# Side-chain changes in a minibinder against a DUF2200 family protein

The starting design was a helical minibinder of 74 residues, modelled against a DUF2200 family protein from Bacillota.

Target sequence: MTSNERVYNYTFSSIYKNYVNKVERKDKPVEQLDALLKWLTELNDNELAEYKQNNATLREFFEAAPMNPRRKEIKGVVCGVRVEDIEDPLMQEIRYMDKIVDELARGKNFENIFR

Starting design: PSPKEKKEIKAVIVVLKEQLEAAKKGESYSFLKVPERLAKLGVFDEKALQQAASVLDAEPKELEAEIKKYKALQ

Computed backbone of the complex, before any changes:
Amino acid sequence: MTSNERVYNYTFSSIYKNYVNKVERKDKPVEQLDALLKWLTELNDNELAEYKQNNATLREFFEAAPMNPRRKEIKGVVCGVRVEDIEDPLMQEIRYMDKIVDELARGKNFENIFR
Amino acid sequence: PSPKEKKEIKAVIVVLKEQLEAAKKGESYSFLKVPERLAKLGVFDEKALQQAASVLDAEPKELEAEIKKYKALQ
């Protein structure tokens, strides 16, 4: 099993919990995390709340979500990898999410995290 | 625990300690690094992946408690 396949098997709910840790450690409100996730995925509050509690894998999550077409404007490096250069479509979706959460945690102007 | 299980526990502890060092510096540890780090330690088990990623970006005290938990299993 490739490293990518192992990433796809994480549950979204576990990743969300880790993202809450990440942003709260930097004194960012969870409401801002949720707003970015809704923007990225085009999920509504009820749909996102369900994924926060269920066992959907990241593969299942990103295959189901509509996804905002403006996400393709997300550029830059997170964890040593330039997001726009990623070839695997599913990994790229995951990296878009990771990038905007990292921007929030690092204190980028909230309005500029949205594209 | 079997020799395989001992190897897996040791690897989880190594990755958790890397997370603790990052947290002490105020740095994040990406969930994307966990499978890469475990693979370099020769560990591919799904259970070990979930264990090593269970407390990502938590405060140092929580990471320390999780490390103690796995050390007790050795």

Binder helix 2 placed F31 among target Y10, I15, Y19, L58 and I94, and L32 against target V7, R95 and D98. Binder P35 lay on target R6, helix 3 crossed target Y10, and the binder loop from L56 to E59 ran along target N18, N21, K22 and R25.

Every binding outcome here was computed from predicted structures, and nothing was measured. Each variant was made from, and compared with, the best design so far, called the incumbent.

## Helix 3 and the rim near target R25

With A53N in place, the starting design was predicted to be outperformed as a binder. In helix 3, A53 had rested on target Y10 and hydrogen-bonded through its backbone to target N18. The asparagine kept only the Y10 contact, so the contacts did not explain the gain. A53N was carried forward.

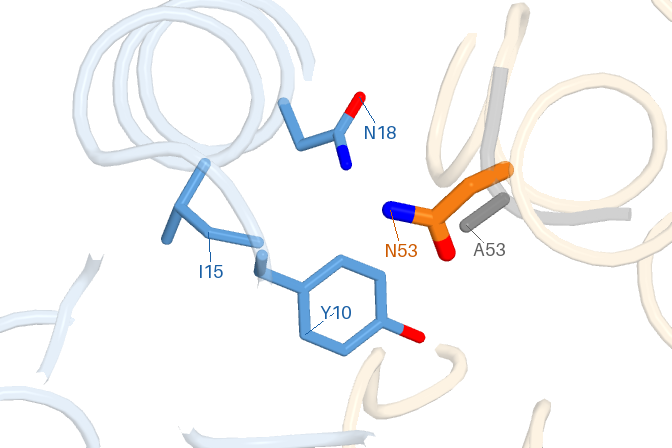
A53N beside target Y10, I15 and N18, with the old side chain in gray, the new one in orange and target residues in blue. Throughout, dashed lines are the polar contacts of just the one model drawn; some don't hold up in repeat predictions, and the text doesn't count them.

Relative to the incumbent, A23L with E59Y was predicted to bind far worse. Binder position 23, in helix 1, only grazed target R25 before and after, and loop residue Y59 lay against R25 as the glutamate had. Elsewhere, backbone hydrogen bonds from binder E27, P35 and L56 to target R25, R6 and N21, respectively, disappeared. Removing a negative charge beside an arginine may have contributed, but neither change was tested alone.

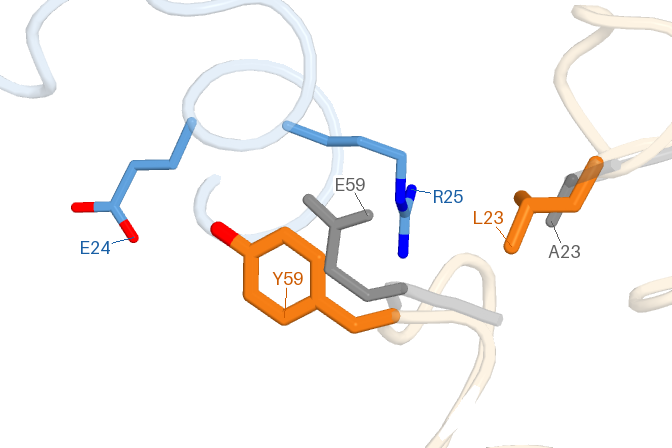
E59Y and A23L near target E24 and R25.

## The hydrophobic pocket and its flanking contacts

Under F31W, predicted recognition of the target deteriorated sharply. The tryptophan kept the phenylalanine's contacts with target I15, Y19, L58 and I94, exchanged Y10 for V7, and hydrogen-bonded to Y19 and D98. The binder shifted: its S28 left target K22 for D102, and its G26 and E27 lost backbone bonds to target K26 and R25. In this background, fitting the larger ring apparently cost more at the rim than it returned in the pocket.

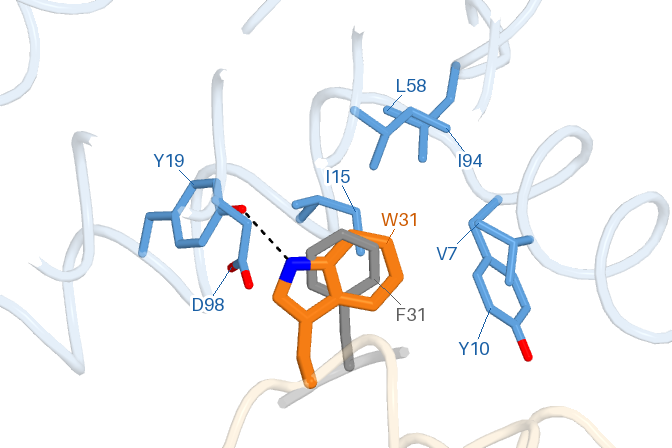
F31W among target V7, Y10, I15, Y19, L58, I94 and D98.

F31D, L49A and L56F together amounted to a large predicted impairment. Binder F31 had filled the pocket, L49 had covered target Y10, and L56 had met target N18 and N21. The variant could not be placed reliably on the target, so its contacts were unknown. A carboxylate would be costly to bury among hydrophobic side chains, although the other changes could also have been responsible.

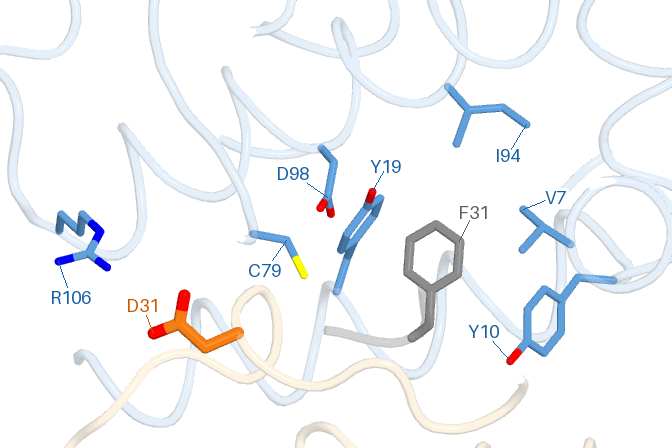
F31D laid onto the earlier design's pose, with target V7, Y10, Y19, I94 and D98 among the surrounding residues.

When L32I, K33Y and D57E were made, the incumbent remained by far the better predicted binder. I32 kept the leucine's partners and added target I94, whereas Y33 lost the lysine's contact with target C79. In the binder loop, E57 still touched target K22 but lacked the aspartate's contact with N21 and its salt bridge and backbone bond to R25. Conserving the charge had not conserved the pairing in this variant.

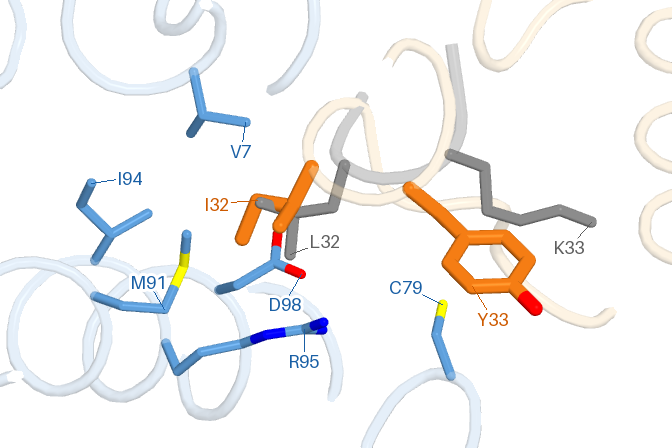
L32I and K33Y with target V7, C79, M91, I94, R95 and D98.

Compared with the incumbent, E36M with L56P was expected to bind much worse. Binder E36, in helix 2, had only brushed target S3, while L56 had lain on target N18 and made a backbone bond to N21. No dependable binding arrangement emerged. Proline restricts the backbone and removes its amide hydrogen, so distortion of the loop was one plausible cause.

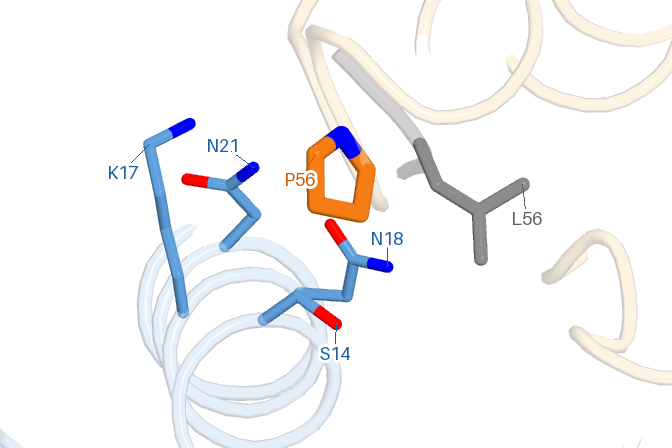
L56P laid onto the earlier design's pose, near target S14, K17, N18 and N21.

With L49F alone, modelled recognition fell steeply. The helix 3 leucine had touched target Y10, and the phenylalanine reached I15 as well. The binder moved, its S28 gaining hydrogen bonds to target D102 and R106 while residues 26 to 28 released target K26, R25 and K22. The added contacts seemingly did not compensate for those given up.

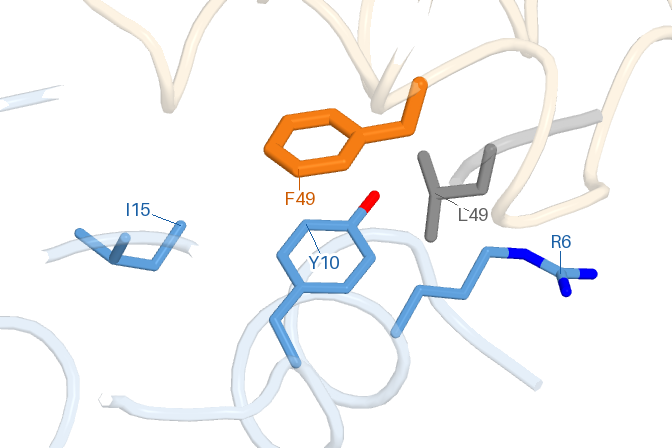
L49F beside target R6, Y10 and I15.

For S30E with D57I, the prediction was a severe impairment. These binder loop residues had engaged different patches, S30 at target C79 and D57 at target N21, K22 and R25. The variant's position on the target was too uncertain to assign new contacts. Isoleucine could not have preserved the salt bridge to R25, but its effect was not separated from that of the new glutamate.

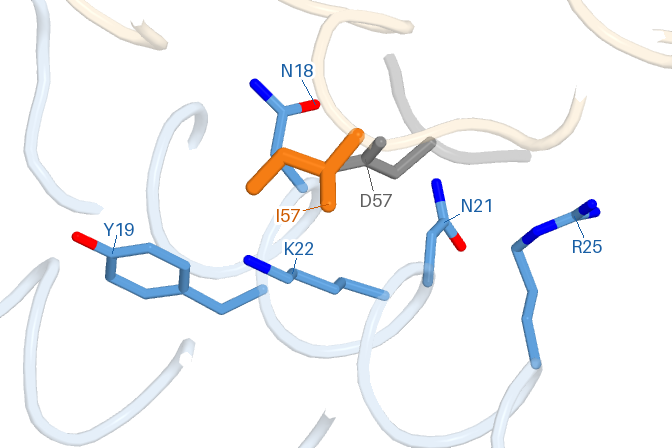
D57I with target N18, Y19, N21, K22 and R25.

Once E27K, F31Y and L49Y were introduced, the incumbent was still predicted to be much the better binder. K27 lost the backbone bond to target R25 and brought a positive charge near it. Y31 hydrogen-bonded to target D98 and retained I15 and Y19, but gave up Y10, L58 and I94, while Y49 scarcely reached target Y10. The variant had thus traded hydrophobic packing for a polar contact, which may have contributed to the loss.

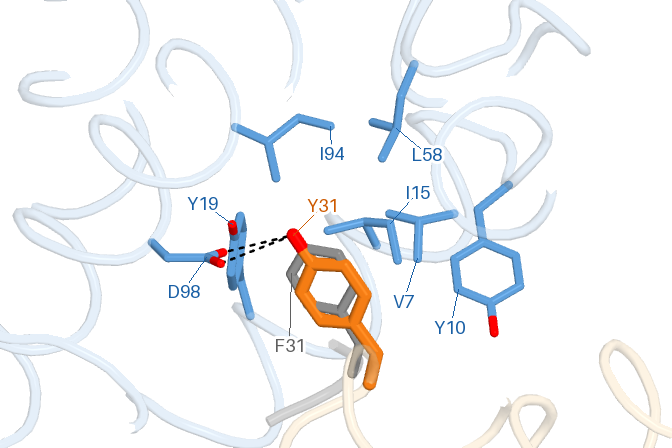
F31Y among target V7, Y10, I15, Y19, L58, I94 and D98.

Relative to the incumbent, E36Y with A58R was computed to bind far worse. Binder position 36 stayed at the margin of target S3. A58 had bonded through its backbone to target R25, which the new arginine only skimmed, and the backbone bonds of binder E27, P35 and L56 were also lost. Repulsion between the arginines was a possible explanation.

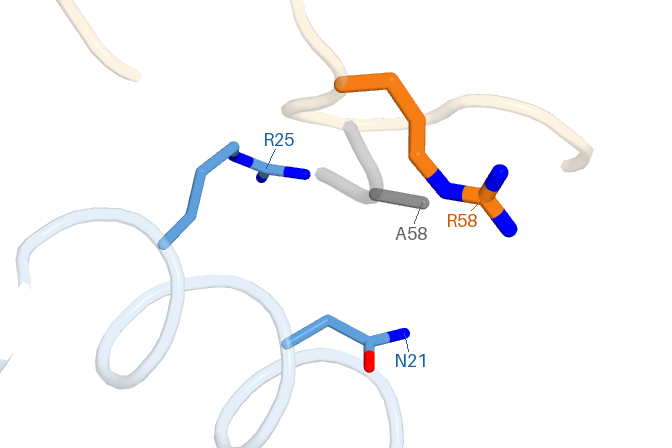
A58R near target N21 and R25.

After K33L, predicted recognition deteriorated markedly. The leucine in helix 2 touched target C79, just as the lysine had. The losses appeared at binder D57, which let go of target N21 and of its backbone bond and salt bridge to R25. The local contacts did not explain this distant effect.

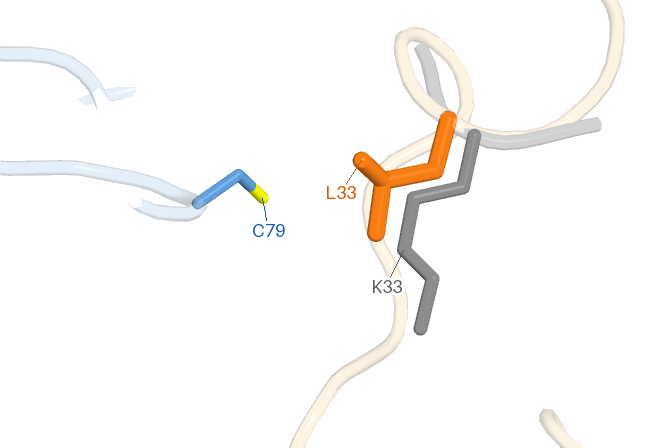
K33L beside target C79.

L56Y registered as a large computed impairment. The leucine had combined packing on target N18 with a backbone bond to N21, whereas the tyrosine variant yielded no trustworthy complex. The variants containing phenylalanine or proline here had behaved likewise, suggesting that this binder loop position tolerated rings poorly, though only tyrosine was tested alone.

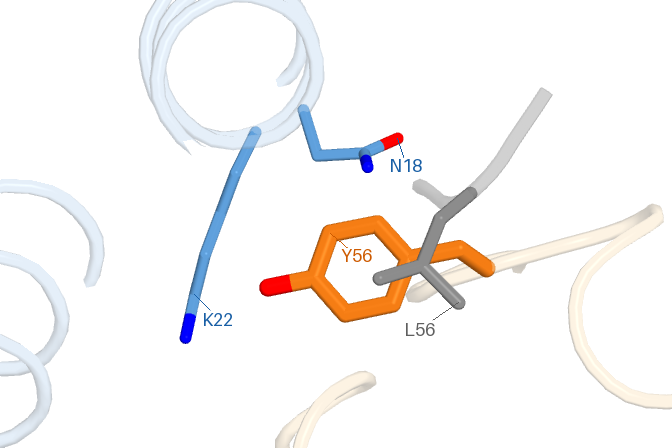
L56Y near target N18 and K22.

With L32H made, the incumbent stayed well ahead in predicted binding. The histidine still lay against target V7 and R95 and added hydrogen bonds to R95 and D98. Binder F44 gained a backbone bond to target R6, but binder F31, P35 and L56 lost theirs. Despite its charged neighbours, the site appeared to prefer leucine, perhaps because a partly buried imidazole must shed bound water.

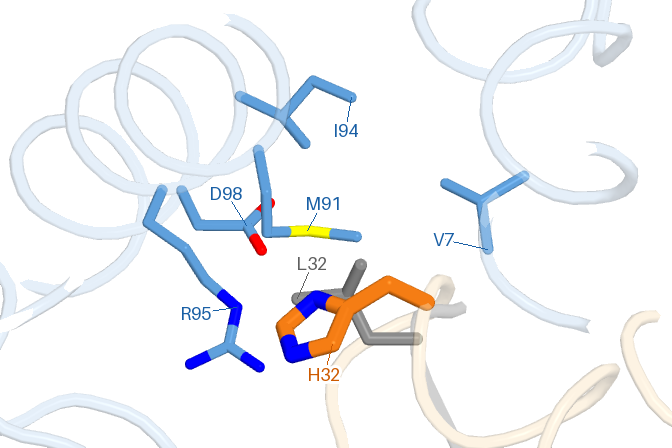
L32H with target V7, M91, I94, R95 and D98.

## The edges at target R6 and K26

Against the incumbent, the combination of A39V, F44L and S54K was predicted to bind far worse. Position 39 in helix 2 remained marginal to target R6, and loop residue L44 gained a backbone bond to R6, which F44 had hardly touched. In helix 3, K54 lost the serine's backbone bond to target K17 and found no steady partner, while binder P35 lost its bond to R6. Placing lysine near lysine may have been unfavourable, but no single change could be blamed.

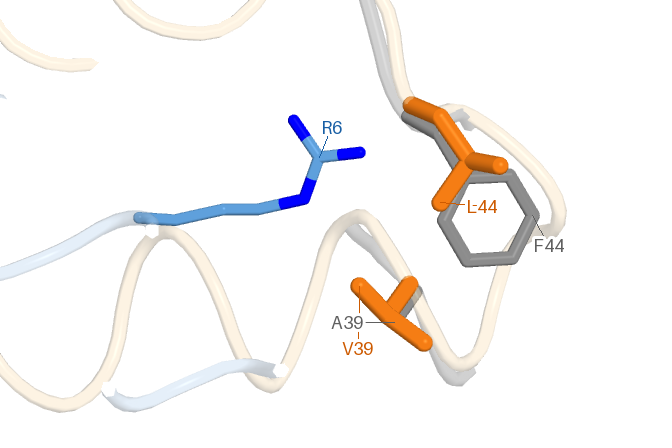
F44L and A39V near target R6.

When P35D and L49F were combined, predicted recognition improved. The proline in helix 2 had offered target R6 packing and a backbone bond; the aspartate formed a salt bridge with R6 and a hydrogen bond to Y10, and lay against both. F49 again spanned target Y10 and I15, and the binder again shifted, residues 26 to 28 leaving target K22, R25 and K26 as bonds formed to D102 and R106. Because L49F alone had fared badly, the difference lay with P35D, whose polar contacts plausibly anchored the shifted arrangement. Both changes were carried forward.

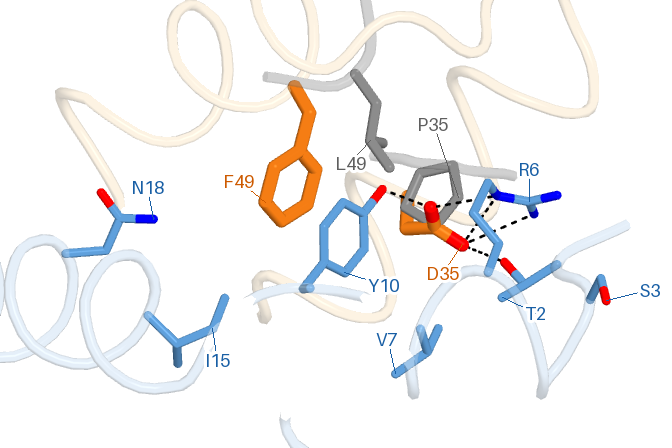
P35D and L49F with target S3, R6, V7, Y10, I15 and N18.

E59Q was a probable wash in predicted binding. In the new incumbent, this binder loop residue made only glancing contact with target K26, and glutamine did the same. The charge seemed to matter little in this arrangement, and E59 was retained.

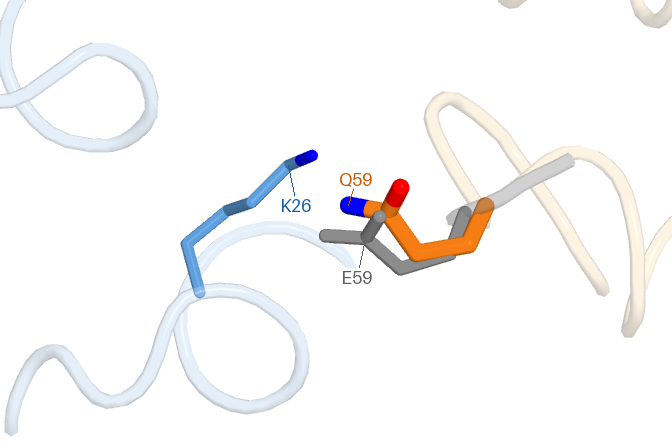
E59Q beside target K26.

With S28K, D35H and N53L applied, the incumbent was predicted to be the better binder by a wide margin. K28 lay against target R106 without the serine's hydrogen bonds to D102 and R106. H35 hydrogen-bonded to target S3 and Y10 and touched R6 and V7, but the salt bridge was gone. L53 made fuller contact with target N18, while binder G26 lost its bond to target R106 and binder S30 detached from C79 and D98. The new contacts apparently could not replace the polar network.

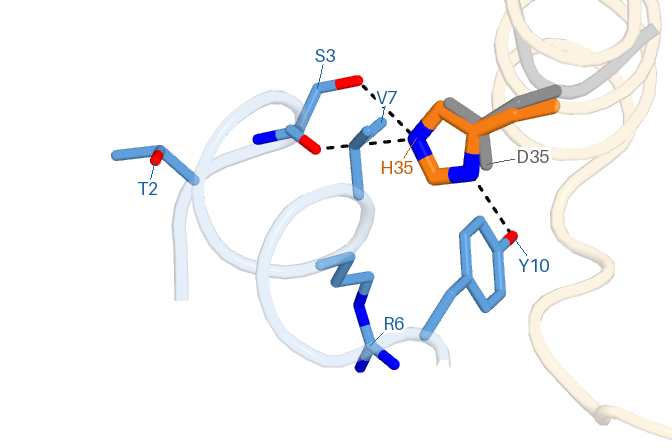
D35H with target T2, S3, R6, V7 and Y10.

Relative to the incumbent, D35L was expected to bind much worse. Leucine settled against target V7 and Y10, but lost the salt bridge to R6 and the hydrogen bond to Y10. No other contacts changed, which made this the clearest evidence that binder position 35 benefited from a carboxylate more than from hydrophobic bulk.

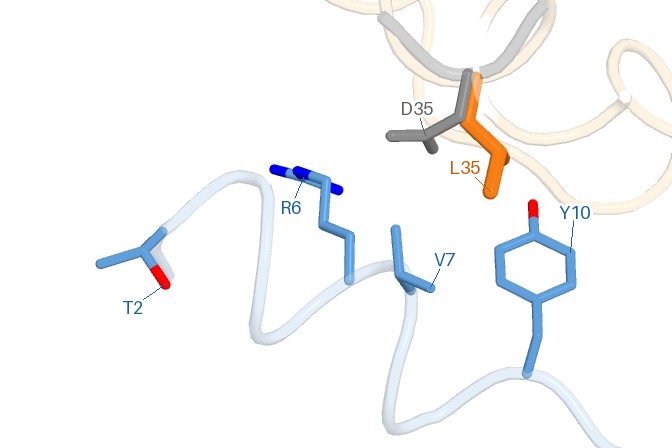
D35L with target T2, R6, V7 and Y10.

## The pocket and the end of helix 3

Under F31W, N53A and S54N, modelled recognition of the target improved. W31 kept the phenylalanine's contacts with target I15, Y19, L58 and I94, left D98, added V7 and Y10, and hydrogen-bonded to Y19. Binder position 53 remained peripheral to target N18, position 54 kept its backbone bond to target R25, and D57 lost packing against target K22.

Tryptophan had earlier displaced the binder and lost target Y10. Here it may have suited an arrangement that had already shifted, although the accompanying changes prevented assigning it the gain. All three changes were kept, returning position 53 to alanine.

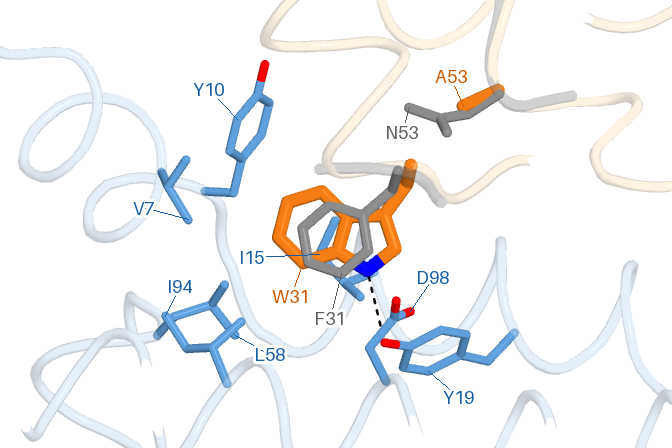
F31W and N53A with target V7, Y10, I15, Y19, L58, I94 and D98.

## The whole interface

The best design carried F31W, P35D, L49F and S54N. It was predicted to bind far better than the start, and its interface was modelled with confidence.

Final design: PSPKEKKEIKAVIVVLKEQLEAAKKGESYSWLKVDERLAKLGVFDEKAFQQAANVLDAEPKELEAEIKKYKALQ

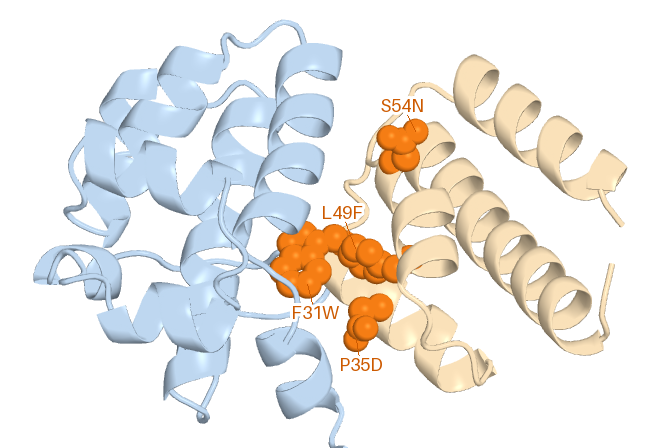
The final complex, with the target in pale blue, the binder in pale orange and side chains that differ from the start as orange spheres.

The predictions favoured a hydrophobic centre held by polar contacts on either side. At the centre, binder position 31 called for a largely nonpolar aromatic ring among target I15, Y19, L58 and I94, with leucine beside it at 32. Aspartate at binder position 35, paired with target R6 and Y10, was the best-supported polar anchor. Phenylalanine at 49 and tryptophan at 31 were favoured only in designs containing that aspartate, and each had been strongly disfavoured as a lone change.

At the rim, the favoured design used small hydroxyl side chains, binder S28 and S30, to reach target D102, R106 and D98, while binder E46 and Q50 hydrogen-bonded to the patch formed by target S14 and N18. Acidic binder residues D57, E59 and E62 formed salt bridges with target K22, K26 and R25, respectively, although the charge at 59 had appeared dispensable in the preceding incumbent.

In the backgrounds tested, the predictions argued directly against histidine at binder position 32, leucine at 33 or 35, and tyrosine at 56. Combined changes gave weaker grounds for avoiding aspartate or tyrosine at 31, replacement of D57, and new positive charges facing the target's basic rim.